Reading a Nanobody Interface on an HMG Box Domain

The target is an HMG box domain-containing protein from Lophotrochozoa, and the binder is a nanobody. The site poses a mixed chemical problem. Its middle is greasy and finely contoured, with target residues Phe26, Ala30, Ala33, Ile34 and Met53 on neighbouring helices. Around that lie polar and charged groups, including target Gln37, Lys48, Asp58, Asp60, Tyr65 and Arg67. A binder has to fill the first region without burying unpaired charge, and answer the second with suitable partners.

All structures and outcomes here are computed by a model that judges predicted interfaces; nothing has been measured.

Each design changes the best sequence so far, called the parent sequence, and its substitutions are kept only if predicted binding improves. Residues are numbered sequentially along each chain, not by an antibody scheme.

Target sequence: KTRSPKKRKRKDPNEPQKPVSAYSLFFRNAQAAIKTQNPSATFGDVSKIVASMWDGLDDDIKNYYKRQMEMAKKEYLKQLAIYRSTLAAKV

Starting nanobody, the first parent sequence: EVQLLESGGGLVQPGGSLRLSCAASGRTFGILYMAWFRQAPGKERELVSEIFLGLPGSYADSVKGRFTISRDNSKNTLYLQMNSLKPEDTAVYYCNAIRVEGTGARQYWGQGTLVTVSS

1. What happens when three CDR3 residues change together: aspartate in place of Gly102, lysine in place of Arg106 and alanine in place of Gln107? Result: predicted binding is weaker, and the parent sequence stays. Binder Gln107 hydrogen-bonds through its side chain to the backbone of target Gly56 and packs against target Leu57; Ala107 does neither. Alanine has no polar group to replace that bond, which probably contributes. Asp102 and Lys106 make no lasting contact, and Thr103 loses its packing on target Lys48. The three effects cannot be separated.

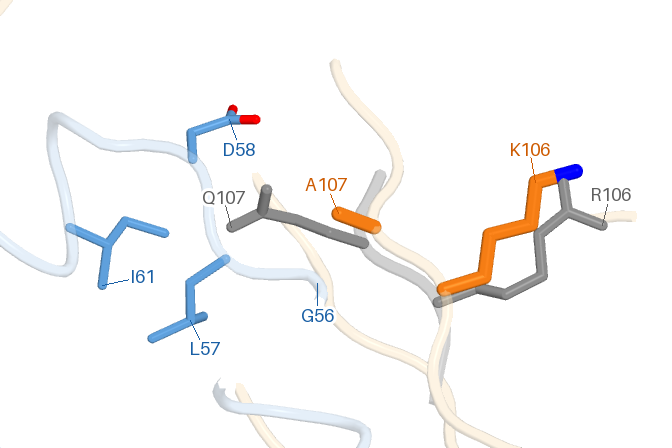
Alanine in place of Gln107 and lysine in place of Arg106, near target Gly56, Leu57, Asp58 and Ile61, with old side chains gray, new ones orange and target residues blue. The close-ups each come from a single predicted structure, whose polar contacts are dashed; the description keeps to bonds found in a majority of the models.

2. How does CDR2 respond to glutamine in place of Glu50, arginine in place of Phe52 and asparagine in place of Gly54? Result: this design is predicted to weaken binding by a large margin, so none of it is kept. In the parent sequence, Glu50 hydrogen-bonds to target Tyr65, while Phe52 packs among target Phe26, Asn29, Ala30 and Ala33. Gly54 has no lasting contact. The model finds no placement it trusts for the new design, so its contacts cannot be read. A charged arginine in a largely greasy pocket is a likely problem, though the substitutions are not tested singly here.

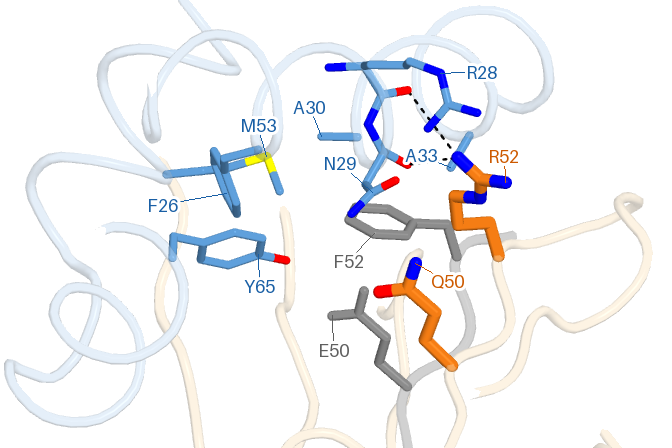
Arginine in place of Phe52 and glutamine in place of Glu50, with target Phe26, Arg28, Asn29, Ala30, Ala33, Met53 and Tyr65.

3. Can CDR3 take a longer polar side chain, with glutamine in place of Gly104? Result: predicted binding is essentially unchanged, and the parent sequence is retained. Gly104 only grazes target Ser52, and so does Gln104. Elsewhere, binder Leu32 loses its packing on target Ala33, with no clear net effect. The position appears to tolerate added size without rewarding this particular side chain.

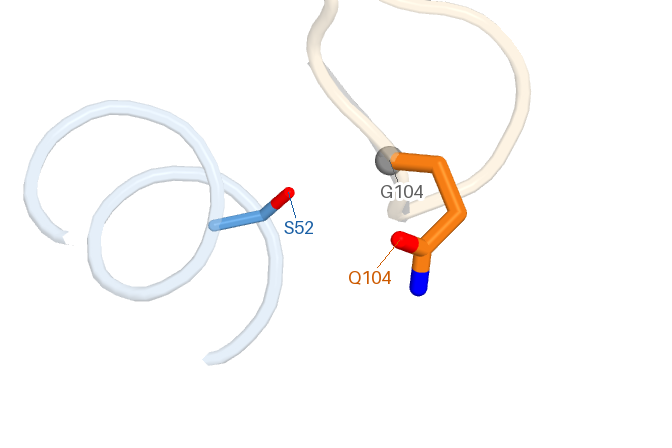
Glutamine in place of Gly104, beside target Ser52.

4. What if CDR2 receives arginine in place of Leu55, while CDR3 receives aspartate in place of Gly102 and glycine in place of Ala105? Result: predicted binding is far weaker, and the parent sequence carries on. There, Leu55 packs on target Asn29 and Ala32. Ala105 packs on target Ser52 and Met53, and its backbone hydrogen-bonds to Ser52. Gly102 touches target Ile49 only lightly. No dependable pose emerges for the new design. Placing a charge where leucine packs may be costly, but the other two substitutions could share the blame.

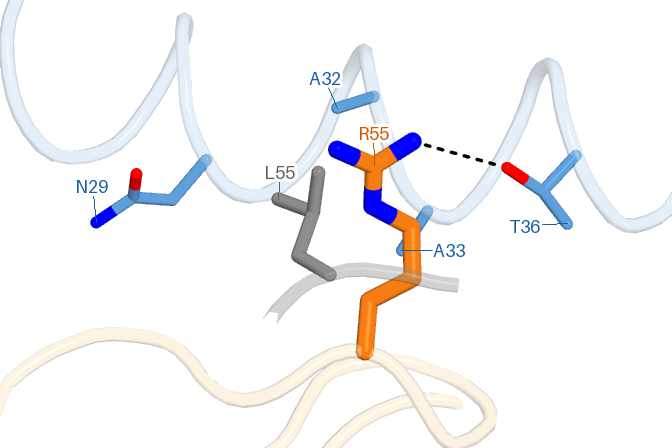
Arginine in place of Leu55, with target Asn29, Ala32, Ala33 and Thr36.

5. Is a flexible greasy side chain as good as an aromatic one, when methionine stands in place of Phe52 in CDR2? Result: predicted binding is reduced, so Phe52 stays. Met52 keeps all four of phenylalanine's neighbours, target Phe26, Asn29, Ala30 and Ala33, and even adds target Met53. The contact list therefore does not explain the loss. One inference is that the aromatic ring itself matters here.

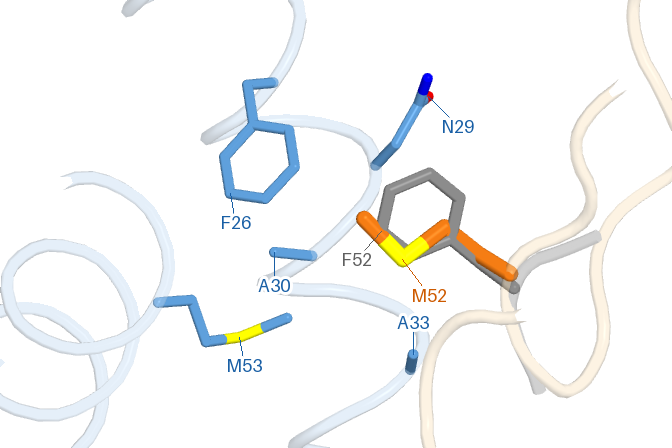
Methionine in place of Phe52, with target Phe26, Asn29, Ala30, Ala33 and Met53.

6. Do larger rings help, with phenylalanine in place of both Leu32 in CDR1 and Leu53 in CDR2, alongside serine in place of Thr103 in CDR3? Result: this design is predicted to bind less well, and the parent sequence is unchanged. Phe32 gains target Ala30 and Met53 but gives up Gln37. Phe53 trades Ala33 for Gln37, keeping Thr36. Ser103 only grazes target Lys48 and Ile49, where threonine packs, perhaps because serine is smaller. Ile31 gains a backbone hydrogen bond to target Gln37, yet Phe29 loses its packing there. The cost cannot be assigned to one substitution.

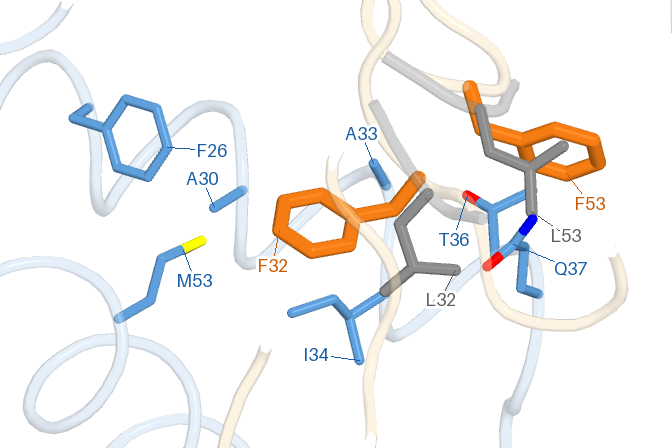
Phenylalanine in place of Leu32 and of Leu53, with target Phe26, Ala30, Ala33, Ile34, Thr36, Gln37 and Met53.

7. Would a compact, branched side chain suit the CDR2 pocket, with isoleucine in place of Phe52? Result: predicted binding is much weaker, and phenylalanine remains. It normally packs on target Phe26, Asn29, Ala30 and Ala33, whereas the isoleucine design has no pose firm enough to interpret. Since this is a lone substitution, the predicted loss belongs to it. Isoleucine is greasy but smaller and not aromatic, so greasiness alone seems insufficient.

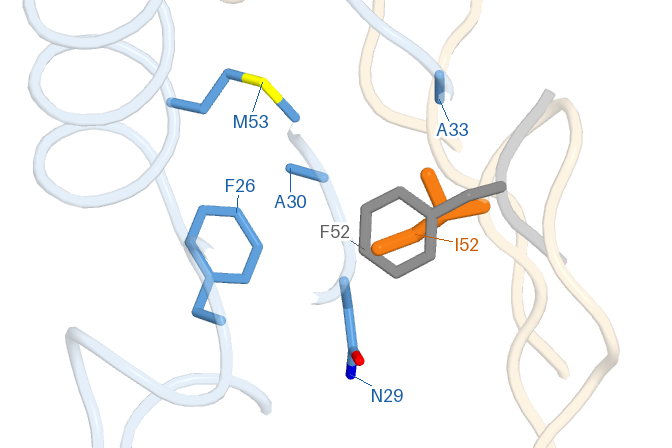
Isoleucine in place of Phe52, with target Phe26, Asn29, Ala30, Ala33 and Met53.

8. How much does the CDR1 side chain matter if alanine takes the place of Leu32? Result: trimming it is predicted to weaken binding, so Leu32 stays. The leucine packs on target Ala33, Ile34 and Gln37; Ala32 keeps only a light touch on Ala33. Phe29, Val100 and Gln107 also lose contacts with target Gln37, Met53 and Leu57 respectively. The likely reason is size: alanine is too short to fill leucine's space.

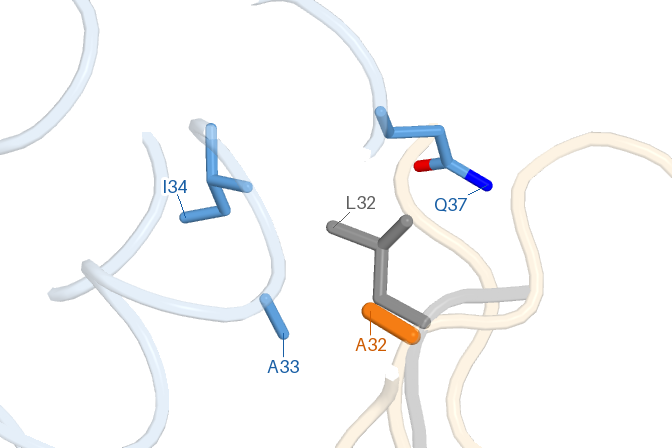
Alanine in place of Leu32, with target Ala33, Ile34 and Gln37.

9. What does a mixed design do, with arginine in place of Tyr33 in CDR1, tyrosine in place of Gly104 and asparagine in place of Gln107, both in CDR3? Result: predicted binding is stronger, and all three substitutions enter the parent sequence. Tyr33 merely brushes target Met53 and Tyr65, while Arg33 hydrogen-bonds to Tyr65. Tyr104 still only grazes target Ser52. Asn107 gives up glutamine's hydrogen bond and packing for light contact with target Gly56 and Leu57. Framework Arg45 also gains packing on target Ile61. The new Arg33 bond is a plausible source of the gain, but the trio is not separated.

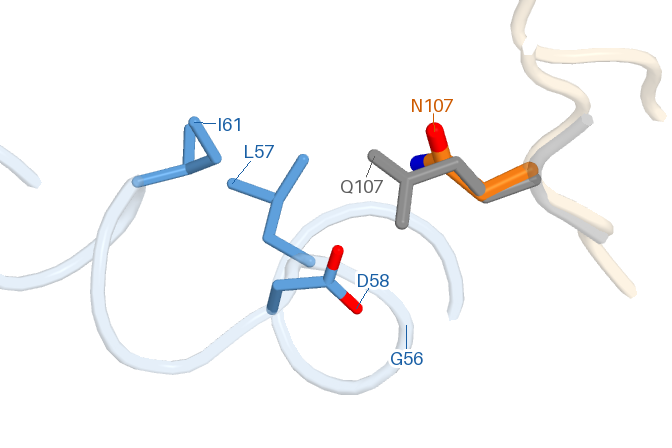
Asparagine in place of Gln107, with target Gly56, Leu57, Asp58 and Ile61.

10. Can the new parent sequence absorb glutamate in place of Leu32 in CDR1, lysine in place of Glu50 in CDR2 and isoleucine in place of Thr103 in CDR3? Result: predicted binding falls sharply, and all three are dropped. Before the change, Leu32 packs on target Ala33, Ile34 and Gln37, Glu50 hydrogen-bonds to target Tyr65, and Thr103 packs on target Lys48 and Ile49. Afterwards the model offers no reliable arrangement. Glutamate puts a charge where leucine packs, a probable penalty, but its share is unknown.

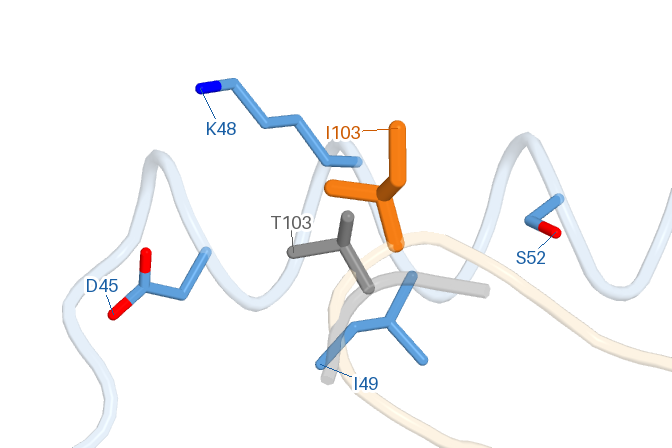
Isoleucine in place of Thr103, laid onto the pose of the earlier design, with target Asp45, Lys48, Ile49 and Ser52.

11. What follows from isoleucine in place of Glu50 in CDR2, with asparagine in place of Tyr104 and aspartate in place of Asn107 in CDR3? Result: the design is predicted to bind far more weakly, so the parent sequence stands. Glu50 hydrogen-bonds to target Tyr65, and isoleucine's side chain cannot form such a bond, a likely part of the loss. Tyr104 and Asn107 make only light contacts, with target Ser52 and with Gly56 and Leu57. With no confident placement of the new design, the three contributions stay tangled.

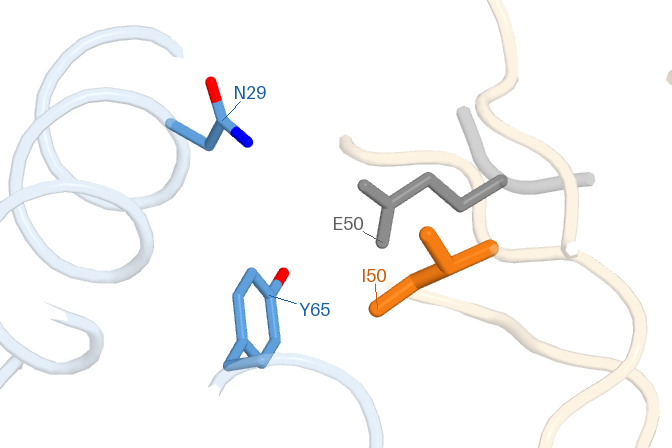
Isoleucine in place of Glu50, with target Asn29 and Tyr65.

12. Does a still smaller polar residue work in CDR3, with serine in place of Asn107? Result: predicted binding is weaker, and Asn107 is kept. Asparagine lightly touches target Gly56 and Leu57; serine reaches only Gly56, consistent with its shorter side chain. Nearby framework contacts fade too: Arg45 no longer packs on target Ile61, nor Glu46 on target Tyr64.

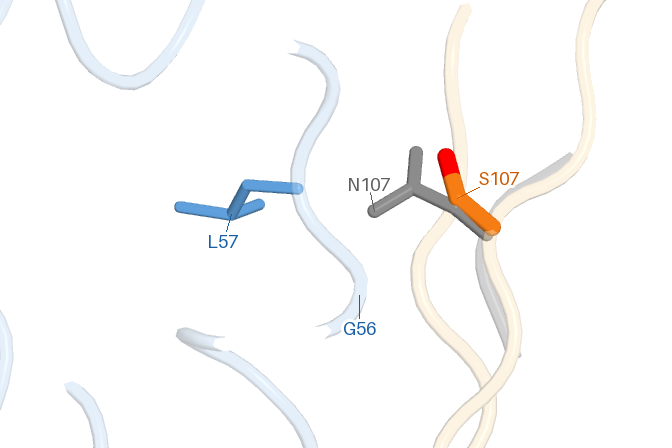
Serine in place of Asn107, with target Gly56 and Leu57.

13. Does the shape of a greasy CDR3 side chain matter, with leucine in place of Ile98? Result: predicted binding is reduced, and isoleucine remains. Both side chains pack on target Met53, so the contacts give no reason. The two are equal in size and differ in branching, so shape may be what counts.

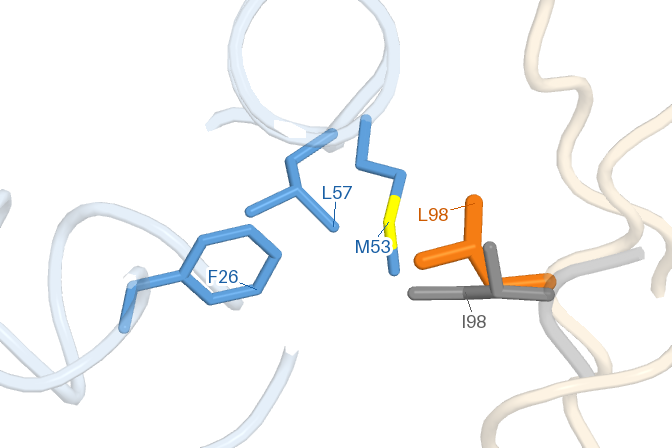
Leucine in place of Ile98, with target Phe26, Met53 and Leu57.

14. What if the surface is reworked in three places, with glutamate in place of Gly30 in CDR1, histidine in place of Leu53 in CDR2 and tryptophan in place of Ile98 in CDR3? Result: this combination is predicted to weaken binding, and the parent sequence persists. Trp98 keeps target Met53 and adds Gly56 and Leu57. His53 retains Thr36 and Gln37 but loses Ala33, as might be expected of a more polar side chain. Glu30, like Gly30, only skims Gln37. Other contacts shift in both directions, so more contact at one position does not ensure a better whole.

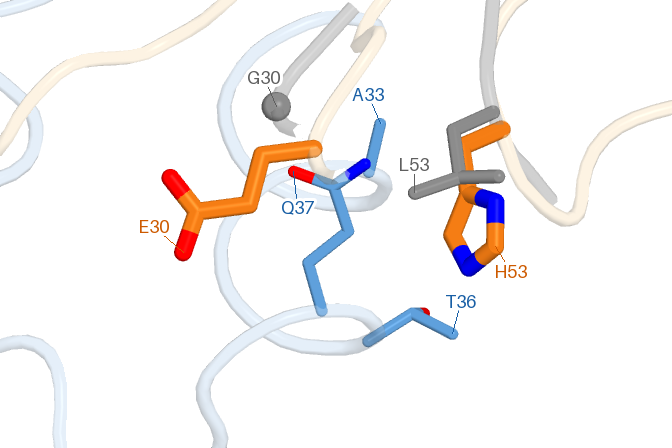
Histidine in place of Leu53 and glutamate in place of Gly30, with target Ala33, Thr36 and Gln37.

15. Could an aromatic residue serve at the CDR2 edge, with tyrosine in place of Leu55? Result: predicted binding is weaker, so Leu55 stays. Leucine packs on target Asn29 and Ala32; tyrosine keeps only Ala32. Phe29, Leu47 and Phe52 also lose contacts with target Gln37, Tyr65 and Phe26. Tyrosine's bulk may fit poorly here.

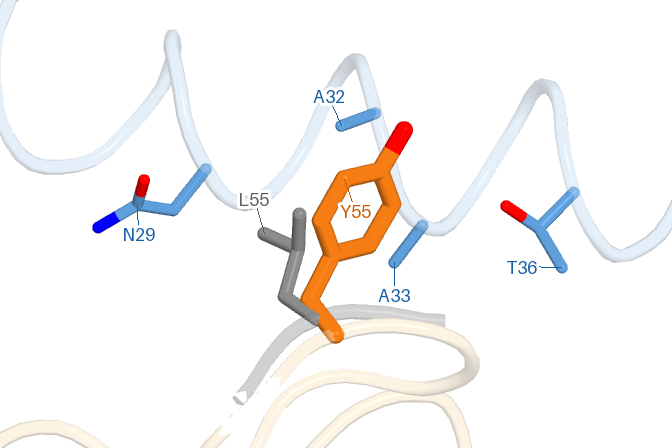
Tyrosine in place of Leu55, with target Asn29, Ala32, Ala33 and Thr36.

16. What does a longer polar side chain do in CDR2, with glutamine in place of Gly54? Result: predicted binding is improved, and Gln54 joins the parent sequence. Gly54 lightly touches target Thr36, while Gln54 has no lasting contact of its own. Around it, Leu32 gains target Met53, and Leu55 exchanges Asn29 for Ala33, though Phe29 loses Gln37. These mixed changes do not clearly explain the gain.

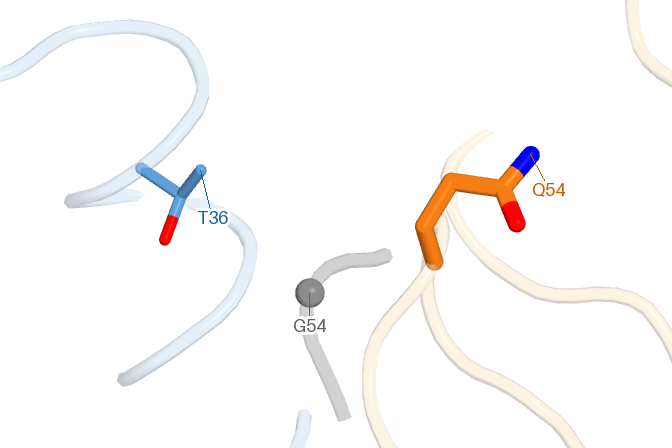
Glutamine in place of Gly54, near target Thr36.

The last parent sequence is the best overall. It carries Arg33, Gln54, Tyr104 and Asn107, and its predicted binding is far stronger than that of the starting nanobody.

Final nanobody: EVQLLESGGGLVQPGGSLRLSCAASGRTFGILRMAWFRQAPGKERELVSEIFLQLPGSYADSVKGRFTISRDNSKNTLYLQMNSLKPEDTAVYYCNAIRVEGTYARNYWGQGTLVTVSS

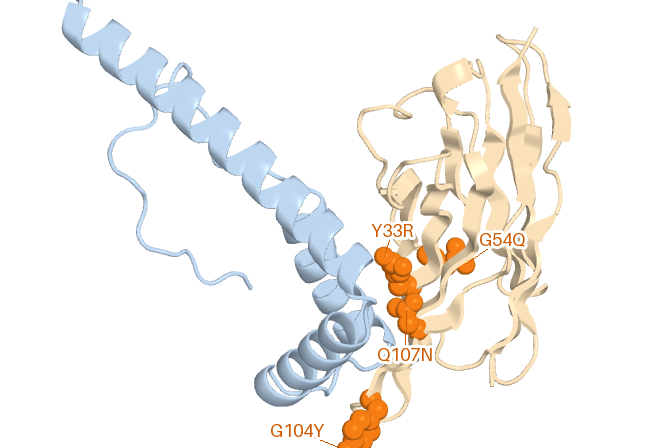
The whole final complex, with the target pale blue, the binder pale orange and the side chains that differ from the start shown as orange spheres.

What this target wants from a binder

The predictions favor a greasy centre built from specific shapes. Binder position 52 wants phenylalanine: methionine and isoleucine each lose on their own, and arginine appears in a design that fares far worse. Position 32 favors leucine, since alanine alone is too small; phenylalanine and glutamate also lose, but only in combinations. Leucine is likewise preferred at 55, where tyrosine loses alone, and isoleucine at 98, where leucine does. Leucine at 53 and threonine at 103 look sound, though their replacements are never tested singly.

Around the centre, polar partners matter. Glu50 and Arg33 both hydrogen-bond to target Tyr65 in the final model. Every design replacing Glu50 does far worse, always with other changes present. Framework Arg45 pairs with target Asp58 and Asp60, and Glu44 with target Arg67, so these charges are worth preserving. The backbone bond from Ala105 to target Ser52 also merits care.

At the margins, Gln54 helps for reasons the contacts leave open, and Asn107 is preferred to serine. Position 104 tolerates glutamine, while the value of its tyrosine is unproven. Above all, the predictions advise against putting charge into the greasy centre, shortening its side chains, or assuming that extra contacts mean stronger binding.